# Designing a minibinder against a peptidase S24/S26A/S26B/S26C domain-containing protein

The site on this peptidase S24/S26A/S26B/S26C domain-containing protein posed a problem of mixed chemistry. Its helices and loops placed nonpolar side chains close to both acidic and basic ones, so a binder had to cover greasy surface while accommodating the charges around it.

Target sequence: MLTHDQIWNALDRLAERAGLSASALAKRAGLDPTTFNKSKRITPDGRERWPSTESVAKALAATGTTVDTFVQFIEDTARSVQAVPLLGFAEAGTGGYFDDGGFPVGKGWDEVGLPSVNDEHAYALEISGDSMKPAYRDGDVIIVSPGSPIRRGDRVVVKTKDGEVMVKELKRRTAKVIELQSLNPAHKDRVIDAKNVEWIARIVWASQ

Starting 75-residue minibinder: SFVPPNGVRLIEQPGDGEYIFEAIDDDGKTHRVRLRLFFDEDGNIKGIEADVDGLDDDKQLPIVLAAVREVKKLR

In silico complex, binder last:
């Protein structure tokens, strides 16, 4: 399913390409000037509101843009490639490789091109070993987003202050403890004192 | 990752540039999509008219564009 963000981002790109504001685009299309305003994209009760087919068709006609090009704008957004640093688990577990925000420091990292992630601090980890089977295999690549919110049930990467790096499912997080469920049934769940966690970050993508 | 369009299936092509799809919404309900495309001399889609039975205008576009993408695969 095409997303609310993808469609509205494509309209914004249409306006930008024509050198127009959202209101100027709507006006040129013969629409109410507020039709494409950001304030109209979410209803007051928090529901997503899409532009109508007619409104989009008029905006395309007013800018001389084909429907094919508009669909390409949507697909470009969905397939936008973000170059992110690629790290191994050994580097993730050692000190000096990350800043206080959880972003890799230094130069010379390999990079991978991935679908766009809404976190400029995202990075890739290459899985080593079999402790995360069957979910992740040796050589799989996962994308870690330090800036994404973490909820119960999310898969996370956790680094402890004693240098252990693990991939688990978050069961519960309190001010004092972090409860983690193993992805591999042959391995034990973990309960970690929150003060012993150096950082925790959400996994948002995997290569498999 | 790119999430594929939800549940659009071509039922009929009544004429050149005219298509009828069946779509399945998030609640699992089916809707008829009536799509008319206007092509330029190079075969690009320069214009579009569409309606999705049983959906408000401000909910139709994702389904409409999914149907357009299916038409592009056929061409």
């Amino acid at each position: 399913m095409l997303t609310h963000d993808q469609i509205w981002n494509a309209l914004d790109r249409l306006a930008e390409r024509a050198g127009l504001s959202a209101s100027a685009l709507a006006k040129r299309a013969g629409l109410d000037p507020t039709t494409f305003n950001k304030s109209k994209r979410i209803t007051p009760d928090g529901r997503e509101r899409w532009p109508s087919t007619e409104s989009v068709a008029k905006a395309l006609a007013a800018t001389g843009t084909t429907v094919d090009t508009f669909v390409q704008f949507i697909e470009d957004t969905a397939r936008s490639v973000q170059a992110v640093p690629l790290l191994g688990f050994a580097e993730a577990g050692t000190g000096g490789y990350f800043d206080d925000g959880g972003f890799p420091v230094g130069k010379g990292w390999d990079e991978v091109g991935l679908p766009s992630v809404n976190d400029e601090h995202a990075y890739a980890l290459e899985i080593s070993g079999d402790s995360m089977k069957p979910a992740y295999r040796d050589g799989d690549v996962i994308i870690v987003s330090p800036g994404s919110p973490i909820r119960r049930g999310d898969r996370v990467v956790v680094k402890t202050k004693d240098g252990e790096v693990m991939v688990k499912e978050l069961k519960r997080r309190t001010a004092k403890v972090i409860e983690l469920q193993s992805l591999n049934p042959a391995h034990k769940d973990r309960v970690i004192d929150a003060k012993n966690v150096e950082w925790i970050a959400r996994i948002v993508w995997a290569s498999q | 990752s790119f999430v594929p369009p939800n549940g659009v299936r071509l039922i009929e092509q009544p004429g050149d540039g005219e298509y009828i799809f069946e779509a399945i919404d998030d609640d699992g309900k089916t809707h008829r999509v009536r799509l008319r495309l206007f092509f330029d001399e190079d075969g690009n889609i320069k214009g579009i008219e569409a309606d999705v039975d049983g959906l408000d205008d401000d909910k139709q576009l994702p389904i409409v564009l999914a149907a357009v993408r299916e038409v592009k695969k056929l061409r």

All structures and binding changes described here came from a computational model, not from experiment.

In the starting complex, the binder's helix laid Leu61, Pro62 and Leu65 around target Ile7, while its Arg69 and Lys72 formed salt bridges with target Glu75 and Asp68, respectively. Binder Ile45 and Ile48 met target Val67, and binder Asp58 made a backbone hydrogen bond with target Trp50. In each round, a script mutated the working design, meaning the best so far, and the variant was compared with it. Mutations always refer to the binder.

## Round 1: F2L, I45Y, L61H

With F2L, I45Y and L61H, predicted binding was greatly reduced, and no reliable complex emerged. The binder's loop residue Phe2 had made no lasting contact, but its Ile45 had rested on target Val67 and Asp68, and its Leu61 on target Ile7, Pro51 and Thr53. A bulky tyrosine or a polar histidine may have fitted these surfaces poorly.

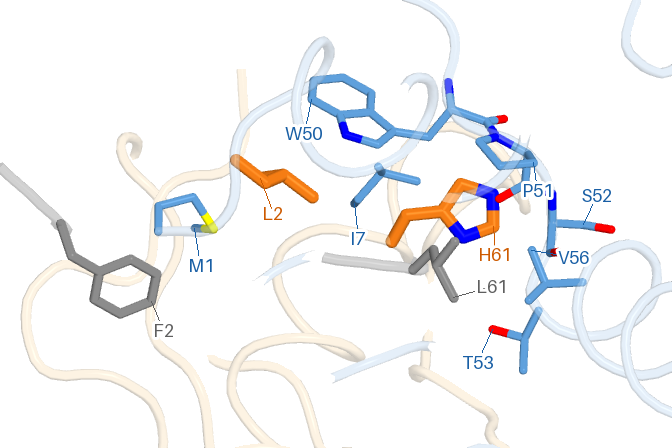
L61H and F2L, overlaid on the earlier design's pose near target Met1, Ile7 and Pro51, with old side chains gray, new ones orange and target residues blue. These views use one predicted model apiece and draw its polar contacts as dashes; the description keeps to bonds found in a majority of the models.

## Round 2: G47D, D57Y, L61M

The variant carrying G47D, D57Y and L61M was far less likely to bind, by the model, which could not place it with confidence. Binder Gly47, in a strand, had grazed target Val67, and binder Asp57, in a loop, had grazed target Pro51 and Ser52. Methionine preserved the nonpolar character of position 61, so the charge beside the valine or the bulk in the loop may have contributed.

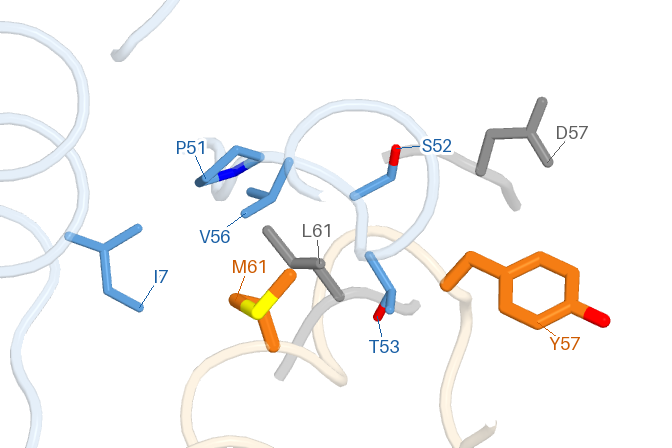
L61M and D57Y with target Ile7, Pro51, Ser52, Thr53 and Val56.

## Round 3: P5V, L65K

Together, P5V and L65K were predicted to be strongly deleterious, leaving the binder's placement uncertain. Its loop residue Pro5 had only brushed target Met1, whereas its Leu65 had lain against target Leu2 and Ile7. The cost of burying a charged lysine among hydrocarbon side chains was a plausible cause.

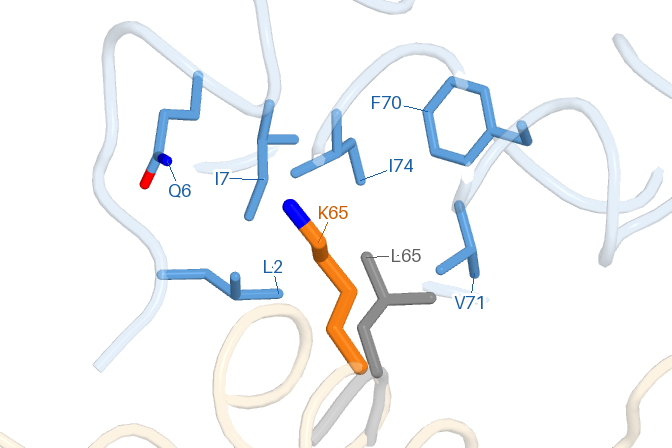
L65K, superimposed on the earlier pose, among target Leu2, Ile7, Phe70 and Ile74.

## Round 4: G47F, V64A

G47F and V64A sharply reduced predicted binding, and no dependable pose was found. Binder Gly47 and the helix residue Val64 had made only glancing contact with target Val67 and Thr53, respectively. A phenyl ring may have lacked room where glycine had been, or the smaller alanine may have loosened the binder's own packing.

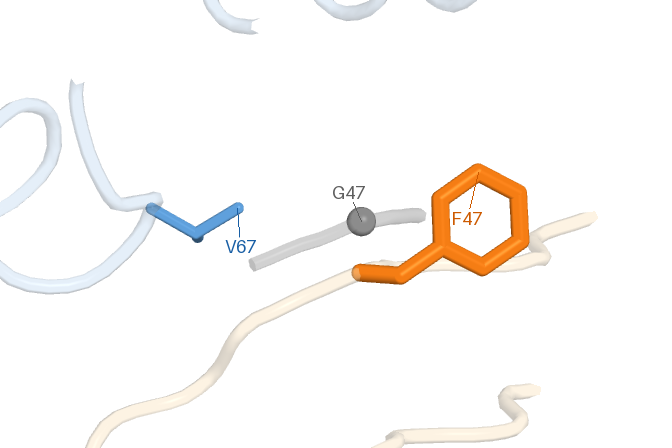
G47F beside target Val67.

## Round 5: S1F, A50Y

After S1F and A50Y, the binder was much less likely to bind, by the model, and had no well-defined position on the target. Its terminal Ser1 had made no stable contact, and its strand residue Ala50 had just reached target Thr53. Tyrosine may have crowded that spot, although its effect was not separated from that of S1F.

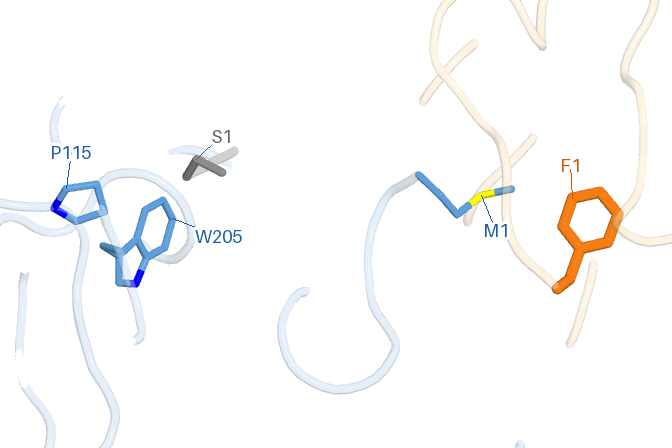
S1F, overlaid on the earlier pose, with target Met1, Pro115 and Trp205.

## Round 6: I48M, K59E, R69M

The combination of I48M, K59E and R69M improved predicted binding and became the working design. In the binder's strand, Met48 kept isoleucine's contacts with target Thr53 and Val67 and also reached Val56. In its loop, Lys59 had sat near the like charge of target Arg47, whereas Glu59 merely skimmed target Trp50.

On the binder's helix, Met69 gave up arginine's salt bridge to target Glu75 but kept Val71 and added Leu2. Binder Lys72 also settled against target Val71. Wider nonpolar coverage and relief of repulsion probably both helped, but no single mutation could be credited.

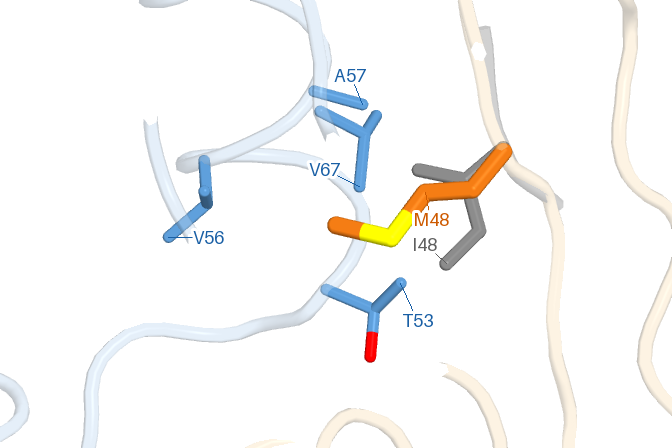
I48M with target Thr53, Val56, Ala57 and Val67.

## Round 7: D57S, P62K, L65F

D57S, P62K and L65F were predicted to be highly deleterious as a set. Binder Ser57 kept a light touch on target Pro51 and Ser52, while binder Lys62 lay on target Met1 and Trp50 instead of Ile7 and Trp50. Binder Phe65 left target Ile7 and spread across Leu2, Val56, Phe70, Val71 and Ile74.

Meanwhile, binder Met48 lost target Thr53 and Val56, and the backbone bond from binder Asp58 to target Trp50 broke. The ring may have gained its contacts by displacing its neighbors.

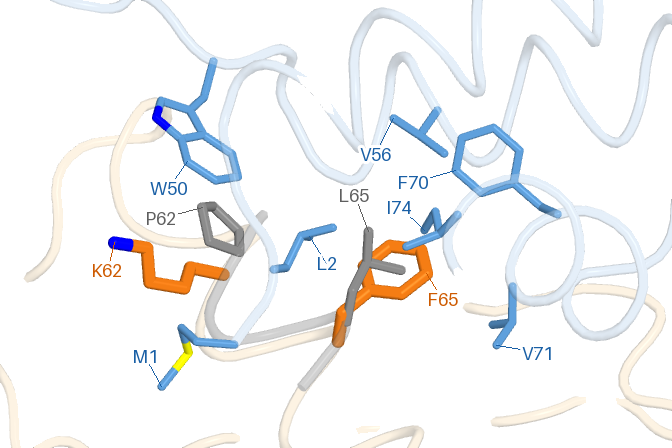
L65F and P62K with target Met1, Leu2, Trp50, Val56 and Phe70.

## Round 8: A50G, L65M

Paired, A50G and L65M made the binder more likely to bind, by the model, and both were carried into the working design. Binder Gly50, like alanine, only skimmed target Thr53. Binder Met65 exchanged leucine's contacts with target Leu2 and Ile7 for Phe70 and Ile74, and binder Leu61 gained target Val56. A flexible, unbranched chain may have reached along the target helix without a ring's bulk, and glycine may have allowed a closer approach.

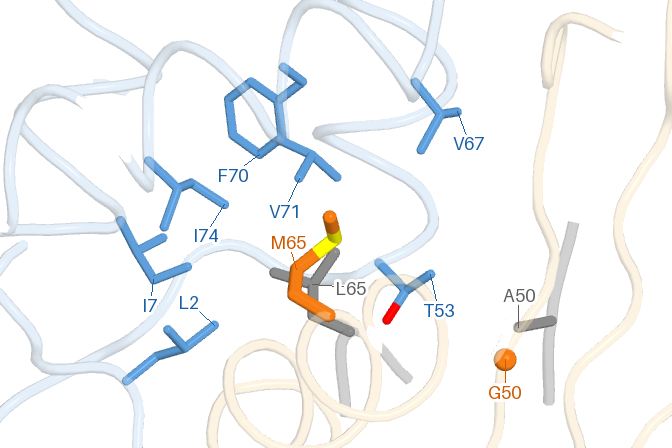
L65M and A50G with target Ile7, Thr53, Phe70 and Ile74.

## Round 9: L61K, V64L

Predicted binding fell steeply with L61K and V64L, and the model settled on no convincing complex. Binder Leu61 had nestled among target Ile7, Pro51, Thr53 and Val56, where a lysine would have found no acidic partner. Enlarging binder Val64, which had scarcely met target Thr53, may have added crowding.

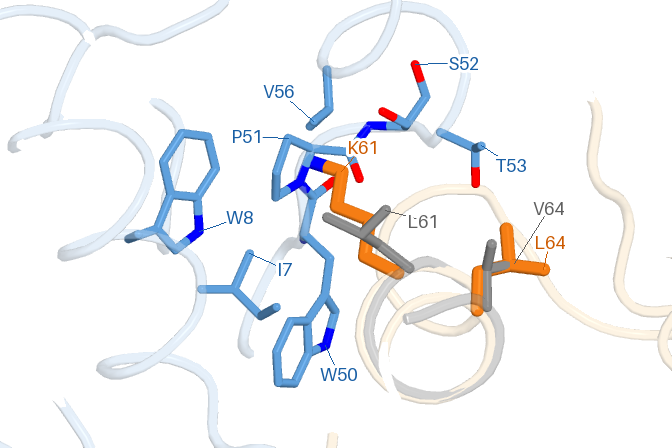
L61K and V64L, laid onto the earlier pose, near target Ile7, Pro51, Thr53 and Val56.

## Round 10: D58Y, L61T, K72F

D58Y, L61T and K72F left the design far less likely to bind, by the model. Binder Asp58 had by now paired with target Arg47, leaned on Arg49 and bonded to the Trp50 backbone; tyrosine traded all this for contact with Ser52. Binder Thr61 hydrogen-bonded to target Pro51 and Thr53 but no longer reached Ile7 or Val56. Binder Phe72 replaced the salt bridge to target Asp68 with packing, and binder Met48 lost target Thr53. The new contacts apparently could not repay the losses.

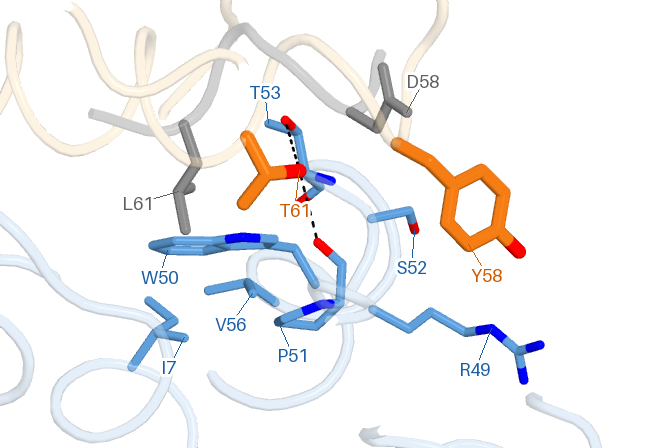
L61T and D58Y with target Ile7, Arg49, Trp50, Ser52 and Thr53.

## Round 11: G47A, L61F, P62A

The model predicted G47A, L61F and P62A to be strongly deleterious. Binder Ala47 still grazed target Val67, and binder Ala62 still met target Trp50. Binder Phe61 kept leucine's partners and added target Ser52 and Phe70, but binder Met48 lost target Thr53 and Val56. As in round 7, an aromatic ring on the helix may have pushed the strand away.

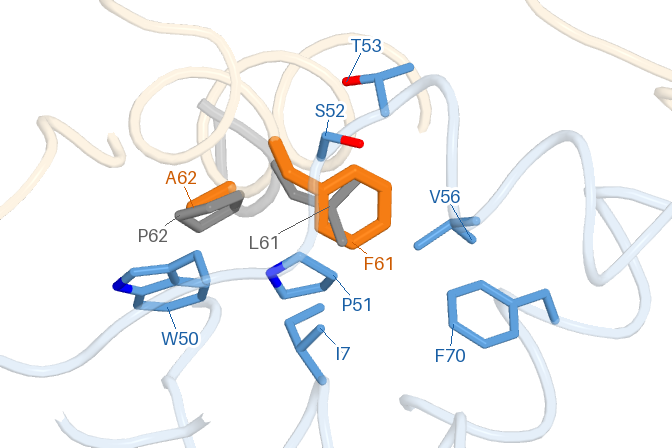
L61F and P62A with target Ile7, Trp50, Val56 and Phe70.

## Round 12: D58N, E59D

Predicted binding was essentially unchanged by D58N and E59D, which were not kept. Binder Asn58 lost the salt bridge to target Arg47 and the packing on Arg49, yet still hydrogen-bonded to the Trp50 backbone. Binder Asp59 stayed peripheral and acidic, like glutamate. The salt bridge therefore appeared dispensable, perhaps because water competes well for charges in loops.

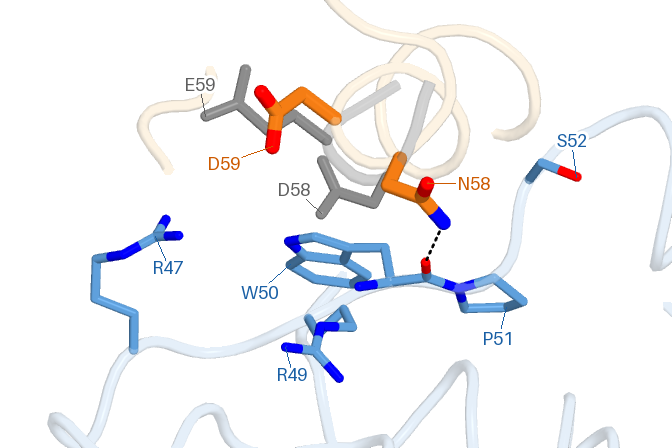
D58N and E59D with target Arg47, Arg49 and Trp50.

## Round 13: D26Q, K72R

D26Q with K72R was predicted to be neutral, so the working design stood. Binder loop position 26 made no lasting target contact before or after. Binder Arg72 reproduced lysine's salt bridge to target Asp68 and its packing on Val71, as expected of another long, basic side chain.

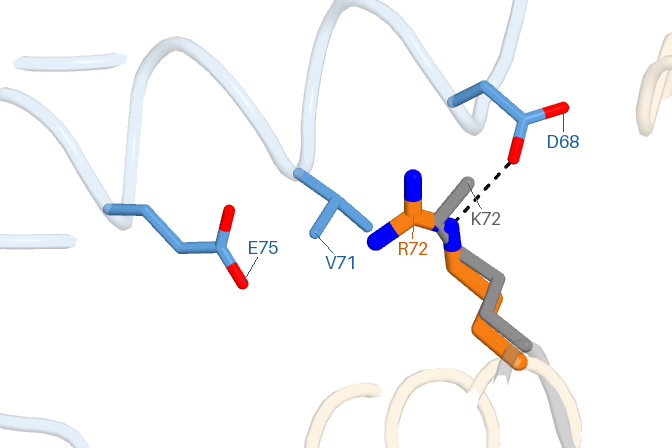
K72R with target Asp68, Val71 and Glu75.

## Round 14: D26Q, K72Q

Combining D26Q with K72Q left the binder about as likely to bind, by the model, and neither was adopted. Binder Gln72 hydrogen-bonded to target Asp68 and still lay on Val71. Since this variant differed from the previous one only at position 72, a polar tip seemed to serve about as well as a charge.

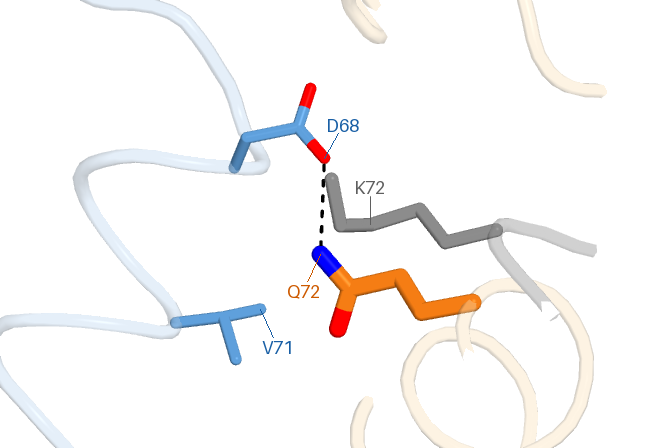
K72Q with target Asp68 and Val71.

## Round 15: I45P, L61N, P62Y

I45P, L61N and P62Y were together predicted to be roughly neutral and were not retained. Binder Pro45 kept the backbone bond to target Val67, though not the one to Asp68. Binder Asn61 left target Ile7, Thr53 and Val56 and hydrogen-bonded to the Trp50 backbone. Binder Tyr62 added target Leu2 to its Trp50 contact, and binder Met48 gained target Ala57. These gains may have offset the missing leucine and the lost salt bridge between binder Lys72 and target Asp68.

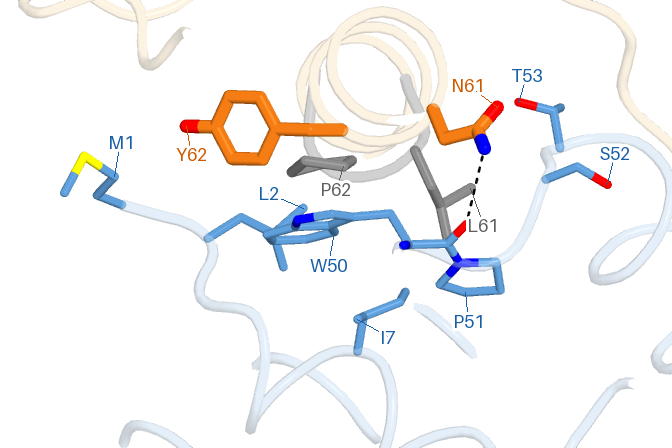
L61N and P62Y with target Leu2, Ile7, Trp50 and Pro51.

## Round 16: I45R, L61T, M69A

With I45R, L61T and M69A, predicted binding was greatly reduced. Binder Arg45 formed a salt bridge with target Asp68, but binder Thr61 again traded target Ile7 and Val56 for hydrogen bonds. Binder Ala69 only brushed target Val71, where methionine had covered Leu2, Val71 and Ile74. Binder Met48 lost target Thr53, and binder Asp58 its backbone bond to target Trp50. Shortening the nonpolar helix residues probably cost more than the polar contacts returned.

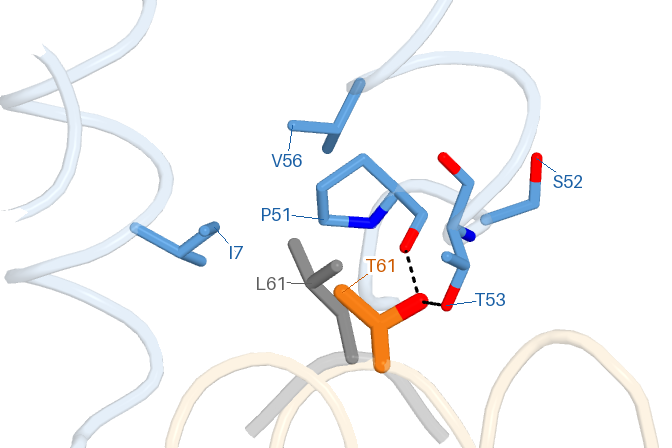
L61T with target Ile7, Pro51, Ser52, Thr53 and Val56.

## Round 17: S1T, I45F, I63F

The S1T, I45F and I63F variant was much less likely to bind, by the model. Binder positions 1 and 63 had no lasting target contact in either form, and binder Phe45 kept isoleucine's interactions with target Val67 and Asp68, so the mutated residues' contacts did not explain the result. Elsewhere, binder Met48, Asp58 and Met69 lost target Thr53, Arg49 and Ile74, respectively, suggesting an indirect shift.

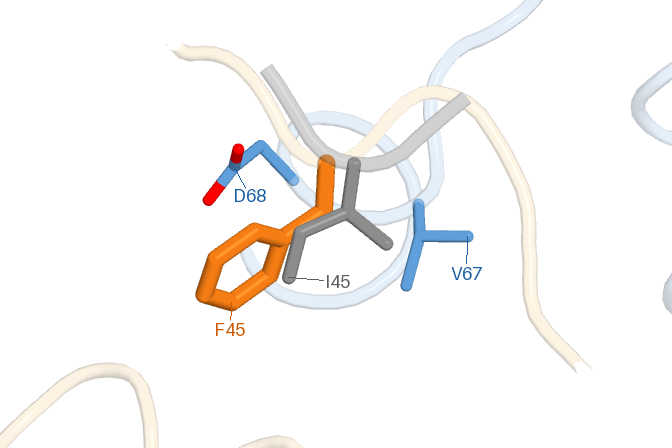
I45F with target Val67 and Asp68.

## Round 18: I45M, L61P

I45M and L61P were predicted to be severely deleterious. Binder Met45 preserved isoleucine's contacts, but binder Pro61 lay on target Trp50, Pro51 and Ser52, abandoning Ile7, Thr53 and Val56. Binder Met48 lost target Thr53, and binder Asp58 its backbone bond to target Trp50. A short, rigid proline may have underfilled the site and altered the start of the helix.

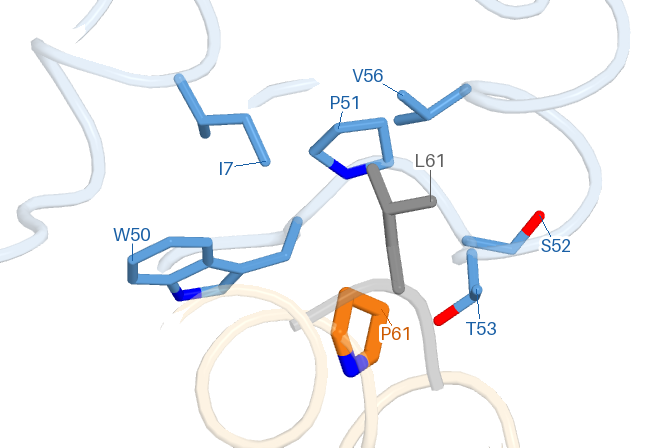
L61P with target Ile7, Trp50, Pro51, Thr53 and Val56.

## The best design and what the target wants

The working design from round 8 was the best overall. It carried I48M, A50G, K59E, L65M and R69M, its modelled interface was confident, and its predicted binding was greatly improved over the start.

Final sequence: SFVPPNGVRLIEQPGDGEYIFEAIDDDGKTHRVRLRLFFDEDGNIKGMEGDVDGLDDDEQLPIVMAAVMEVKKLR

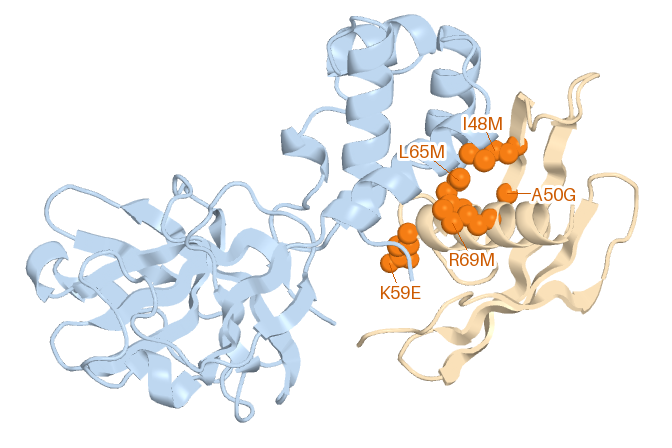
The whole final complex, with the target pale blue, the binder pale orange and side chains that differ from the start as orange spheres.

The predictions favored a nonpolar center of medium-sized, flexible side chains. On the binder, Met48 covered target Thr53, Val56 and Val67; Leu61 covered Ile7, Pro51, Thr53 and Val56; Met65 covered Phe70 and Ile74; and Met69 covered Leu2, Val71 and Ile74. Leucine was the safest choice at position 61, although asparagine was tolerated alongside Pro45 and Tyr62. Every deleterious variant with a defined pose had lost the contact between binder Met48 and target Thr53.

At the edges, the model favored backbone hydrogen bonds from binder Ile45 to target Val67 and from binder Asp58 to target Trp50. Individual salt bridges seemed to matter less: binder position 58 accepted aspartate or asparagine, and position 72 accepted lysine, arginine or glutamine. An acidic residue at binder position 59 avoided repelling target Arg47.

The predictions argued against lysine or aromatic rings at binder positions 61 and 65, larger replacements for Ile45, and added bulk at 47 and 50, where the best design had glycines. Because the mutations came in groups, these preferences remained inferences.